The target is kynurenine formamidase (BNA7) from Scheffersomyces stipitis.

Target sequence: MSEKIVFYGKEQLQRIRIFNYSESNDKTLIVLHGGGWRDPRNSYNDFEDMANYILEEKKATNINIIGIDYRLSPFIKHPVHLIDVLTAFRYILENYKTGQLSIVGHSVGATLLLEILNYVEIIQTGLEQLETSEPSIEELQTLFDFISKNLTFKTMYFLDGIYDVRALLEEYPSYDFFVKSAFVSTVAIEEASQLSWKQHNEAFKIAVDKYEILHSLEDELLSLNQPKLFAKYLQDRKIECSFRTGNWGEHEQVYRSQAVSEHVLQNM

Starting nanobody, numbered sequentially rather than by an antibody scheme: EVQLVESGGGLVQPGGSLRLSCAASGFTFSEYYMSWVRQAPGKGLEWVAVINSDGSRTDYVDSVKGRFTISRDNAKKSLYLQMNSLRAEDTAVYYCAKYGSWKERSWFDSRGQGTLVTVSS

Every structure described here, and every gain, loss or lack of change in binding, was computed rather than measured.

The first variant made two mutations in the nanobody's CDR3, W102Y and W107L. The starting design could not be placed reliably on the target, so neither tryptophan had assignable contacts. Predicted binding stayed about the same. The smaller side chains left the placement just as uncertain, offering no structural explanation, and the starting sequence remained the working design.

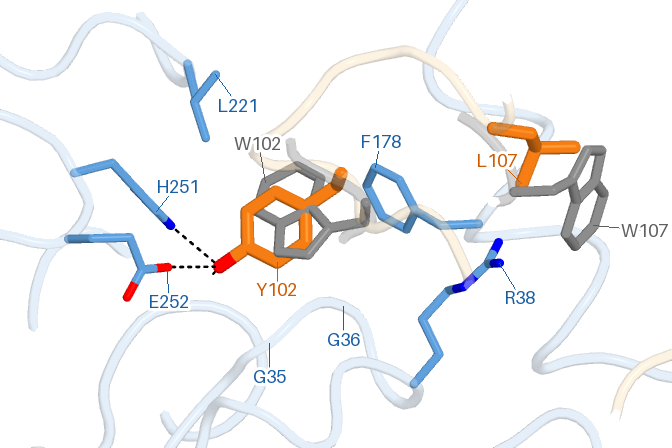
W102Y and W107L with target residues including G35, R38, F178 and H251, with old side chains in gray, new ones in orange and the target's in blue. Each close-up shows one of several predicted models, with close polar atoms joined by dashes; some don't hold up in repeat predictions, and the text doesn't count them.

The next variant combined R57K in CDR2 with K98R and S110Y in CDR3, again replacing residues with no known partners. Together they were predicted to boost binding greatly, and this became the working design. The nanobody now had a defined position, in which K57 formed a salt bridge with target E11 and lay against target F75. Lysine suits such a site, offering a charged tip to the acid and a hydrocarbon stem to the ring. However, R98 sat near the like charge of target R41, and Y110 made no lasting contact. No single mutation could be given the credit.

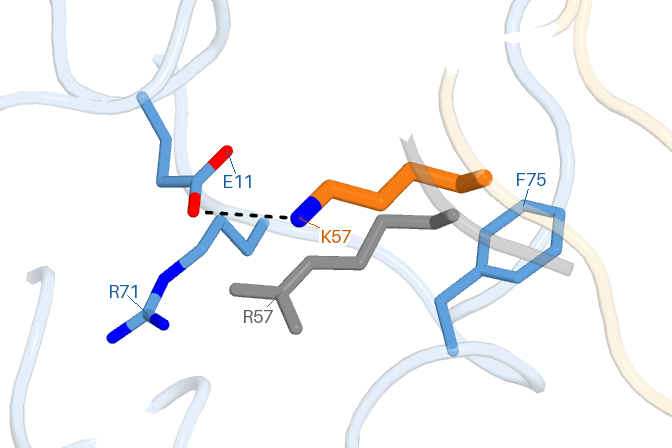
R57K with target E11, R71 and F75.

S101D was then paired with the reversion Y110S. In CDR3, S101 had hydrogen bonded to target D39, while Y110 had no regular partner. The pair was predicted to diminish binding sharply and was dropped. D101 gained a salt bridge to target R38 but pressed its negative charge against D39. Binder K103 formed salt bridges with target D39 and E252, and binder W102 lost contact with target G35. Repulsion between the acids may have outweighed the new bridges, though the change at 110 could also have been responsible.

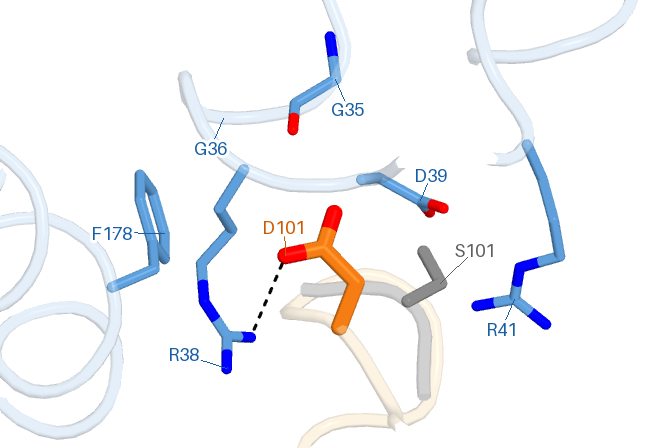
S101D with target residues including G35, R38, D39 and R41.

The single mutation D59W replaced a CDR2 aspartate that rested against target F75. It was predicted to diminish binding, so aspartate stayed. The tryptophan still touched F75, as framework W47 now did, but binder Y33, N52 and K57 all lost their hold on that ring. New hydrogen bonds to target Q12 and R41 evidently did not compensate. The bulky indole probably shifted the nanobody, disrupting a patch that several side chains had shared.

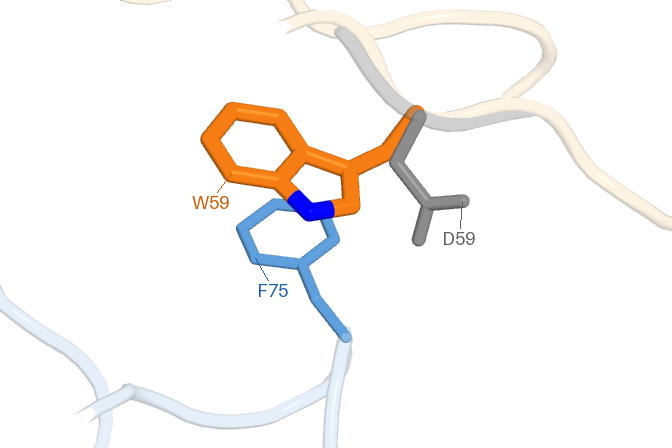
D59W beside target F75, with the old binder laid onto the new pose.

Another variant brought together S53Y in CDR2 and S106T and Y110H in CDR3. Of the old residues, only S106 reached the target, grazing R38 and F177. A boost in binding was predicted, and all three mutations entered the working design. Y53 brushed target P40, T106 brushed F177, and H110 had no persistent contact, while binder D59 gained one with target P74. Such light contacts did not clearly explain the improvement.

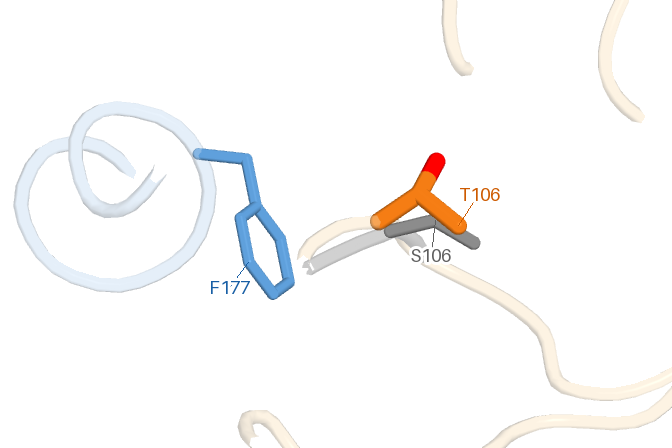
S106T beside target F177.

Y53Q and H110S revisited two of those positions, where the tyrosine had just reached target P40 and the histidine had lacked a partner. This variant was predicted to diminish binding greatly and was set aside. Q53 still skimmed P40 and S110 held no contact, but the backbone hydrogen bond between binder W102 and target D39 disappeared. Serine at 110 had now featured in two large losses, suggesting an indirect effect on CDR3 shape, although each time a second mutation was present.

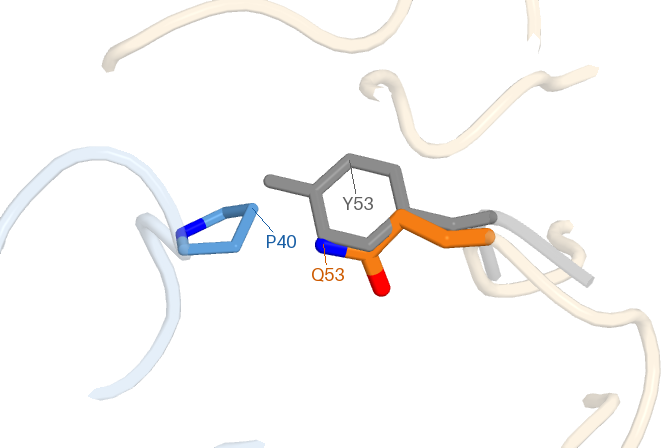
Y53Q beside target P40.

Next came S56E in CDR2 and Y99W in CDR3. S56 had no stable contact, whereas Y99 lay against target R38 and P40 and hydrogen bonded to both the backbone and the side chain of R38. Binding was predicted to be essentially unchanged, and the working design stood. E56 found no partner. W99 kept the packing and the backbone bond, gave up the side-chain bond and reached target P74, perhaps an even trade. Elsewhere, binder W102 met target L222, and binder W107 gained a backbone hydrogen bond with R38.

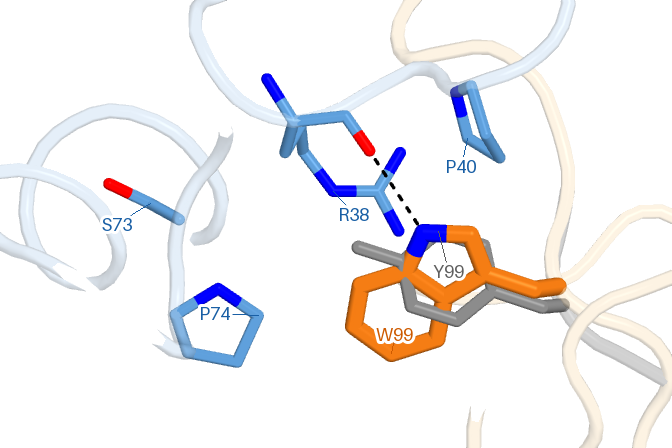
Y99W with target R38, P40, S73 and P74.

S35T, tried alone, added a methyl group to a CDR1 residue that did not engage the target. Its predicted effect was neutral, and it was not adopted. T35 did not engage the target either. The same new W102 and W107 contacts appeared, so they did not require Y99W and seemed insufficient for a gain.

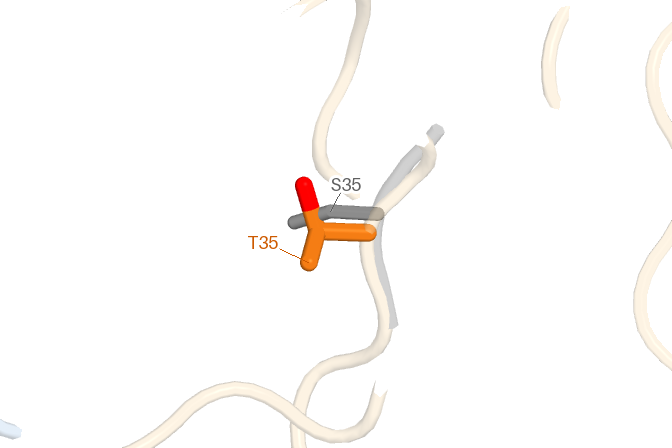
S35T, with no target residue near enough to draw.

Y99W was then combined with another CDR3 mutation, R105K. Y99 had contacted target R38 and P40, and R105 had both leaned on and hydrogen bonded to target Y175. Predicted binding again held level, leaving the working design as it was. W99 reached target P74, K105 kept the packing on Y175 without the hydrogen bond, and the W102 and W107 contacts recurred. The bond to Y175 therefore appeared dispensable.

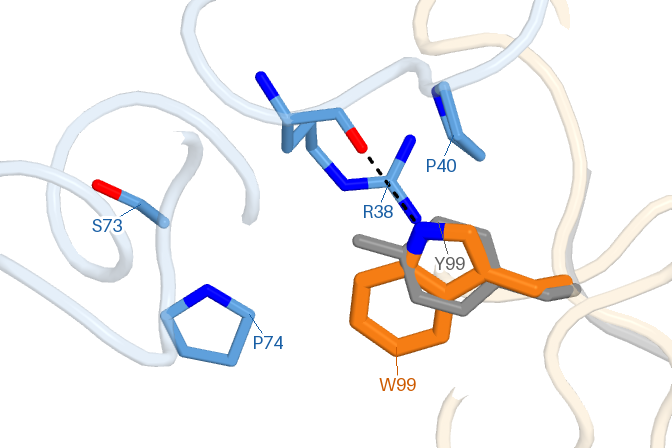
Y99W among target R38, P40, S73 and P74.

The following variant pooled S35T, S56E, Y99W and R105K. The two serines had lacked target partners, Y99 had sat on target R38 and P40, and R105 on target Y175. The combination was predicted to boost binding and became the working design. It repeated the contacts of the separate variants and added one between framework W47 and target P74. Small effects may have summed, or T35 and W99 may together have settled the surface around P74. Mutations that looked neutral apart could thus help in combination.

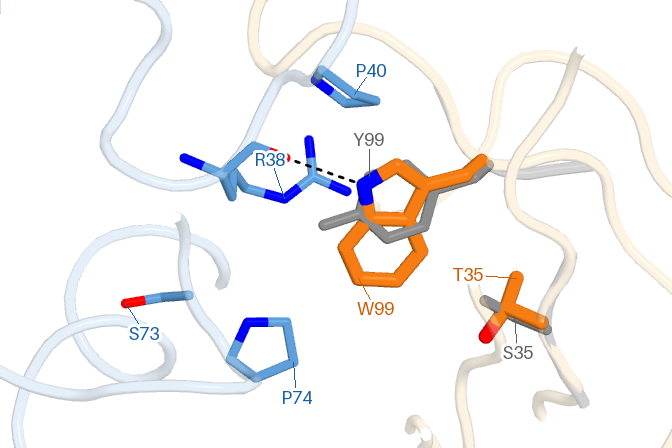
Y99W and S35T with target R38, P40, S73 and P74.

S30D in CDR1 was tried with K105R and W107Y in CDR3. S30 had no consistent contact, K105 lay on target Y175, and W107 touched target F177 while making its backbone hydrogen bond with target R38. These mutations were predicted to diminish binding slightly and were not kept. D30 remained unpaired, R105 held Y175 and bonded to the backbone of target E220, and Y107 preserved both of the tryptophan's interactions. Binder E31 also gained a backbone hydrogen bond with target R41. The contacts gave no clear reason for the small loss.

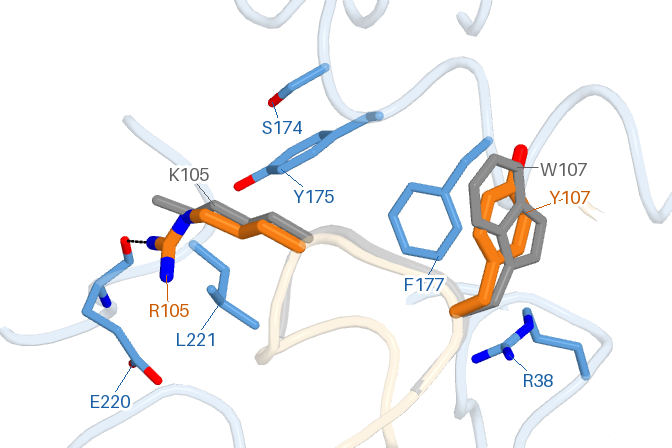
K105R and W107Y with target residues including R38, Y175, F177 and E220.

Another variant carried D59F, W99Y and S101N. On the target, D59 had touched P74 and F75, W99 had spanned R38, P40 and P74, and S101 had hydrogen bonded to D39. The prediction was for diminished binding, so the working design was retained. F59 kept the same neighbors, N101 bonded to target D39 and N42, and binder D109 formed a salt bridge with target R41. However, Y99 and binder W47 did not reach P74, binder N52 left F75, and binder Y32 lost its hydrogen bond to R41. Poorer packing around P74 and F75 plausibly outweighed the polar gains.

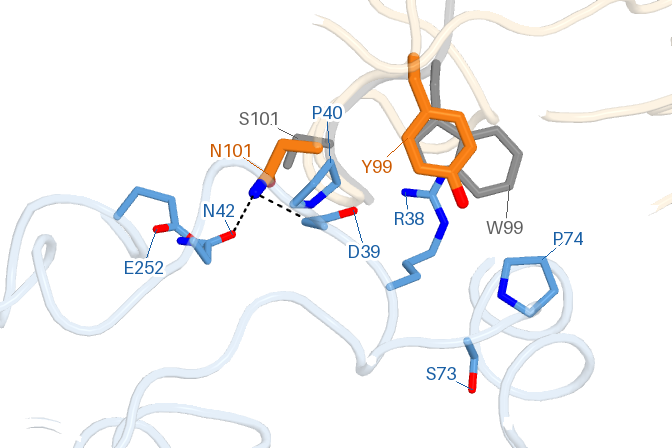
W99Y and S101N with target residues including R38, D39, P40, N42 and P74.

S30D and H110P changed two residues that had no steady hold on the target. They were predicted to diminish binding severely and were discarded. Neither new residue found a partner. Although binder K103 gained contact with target E252, binder Y32 and W47 lost their packing on target R41 and P74, respectively, and binder W102 lost its backbone bond with target D39. Proline restricts the backbone and lacks an amide hydrogen, so it may have distorted CDR3. S30D had earlier accompanied only a slight loss, making H110P the likelier cause, though it was not isolated.

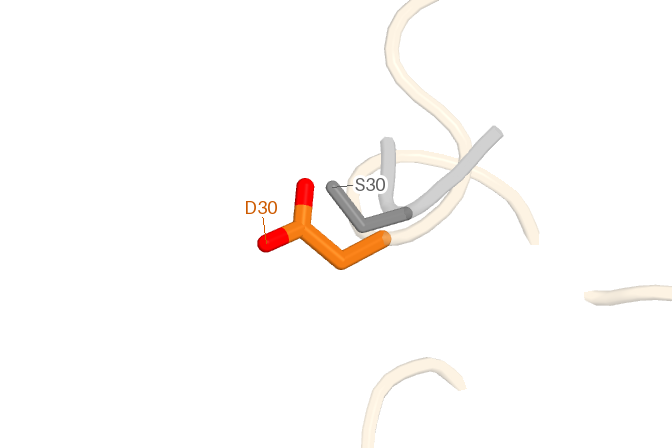
S30D, with no target residue close enough to show.

W99Q, on its own, replaced the ring that covered target R38, P40 and P74 and hydrogen bonded to the R38 backbone. It was predicted to diminish binding greatly, and tryptophan stayed. Q99 only grazed R38 and P40. Binder W47, S101 and W102 lost their respective interactions with target P74, D39 and L222, while binder Y53 and K105 gained packing on target P40 and S174. Glutamine can donate a hydrogen bond but lacks the broad face of tyrosine or tryptophan, which probably supported the surrounding interface.

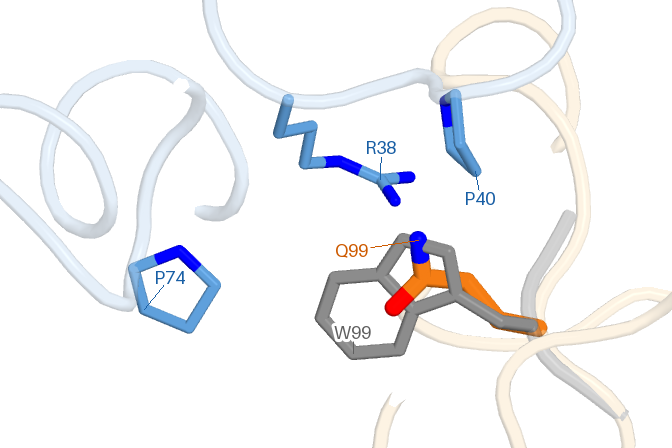
W99Q with target R38, P40 and P74.

The best design overall was the one that pooled four mutations, and it was predicted to bind far better than the start, with a confidently modelled interface. In all, it carried S35T, S53Y, S56E, R57K, K98R, Y99W, R105K, S106T and S110H.

Final sequence: EVQLVESGGGLVQPGGSLRLSCAASGFTFSEYYMTWVRQAPGKGLEWVAVINYDGEKTDYVDSVKGRFTISRDNAKKSLYLQMNSLRAEDTAVYYCARWGSWKEKTWFDHRGQGTLVTVSS

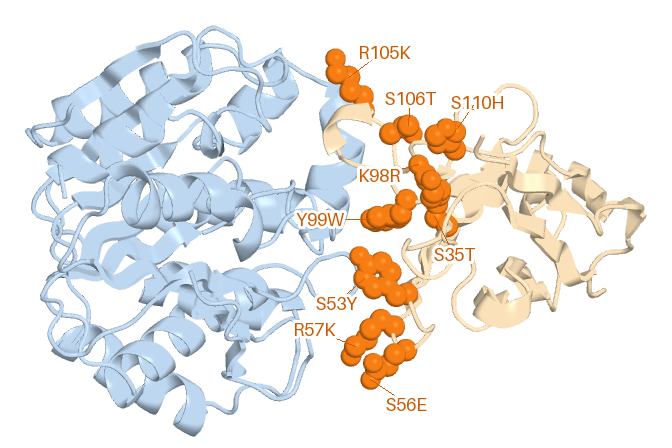
The whole final complex, with the target in pale blue, the binder in pale orange and side chains that differ from the start as orange spheres.

The predictions favored a binder that gripped the target's R38 to R41 loop and covered the nonpolar surfaces nearby. That meant a large aromatic residue at binder position 99, a small neutral hydrogen-bonding residue at 101 facing target D39, and Y32 against target R41. Binder W102 nestled among target G35, G36, Y175, F178, L221, L222 and H251, while W107 covered target F177 and a long side chain at 105 lay on Y175. Around target P74 and F75, the favored arrangement was shared packing by binder Y33, W47, V50, N52, K57 and D59, with the lysine also pairing with target E11.

The predictions disfavored glutamine at 99 and tryptophan at 59. Less certainly, because other mutations came with them, they disfavored phenylalanine at 59, aspartate or asparagine at 101, and serine or proline at 110, where the better designs carried histidine or tyrosine. Extra salt bridges and hydrogen bonds did not improve predicted binding when existing packing was lost along the way.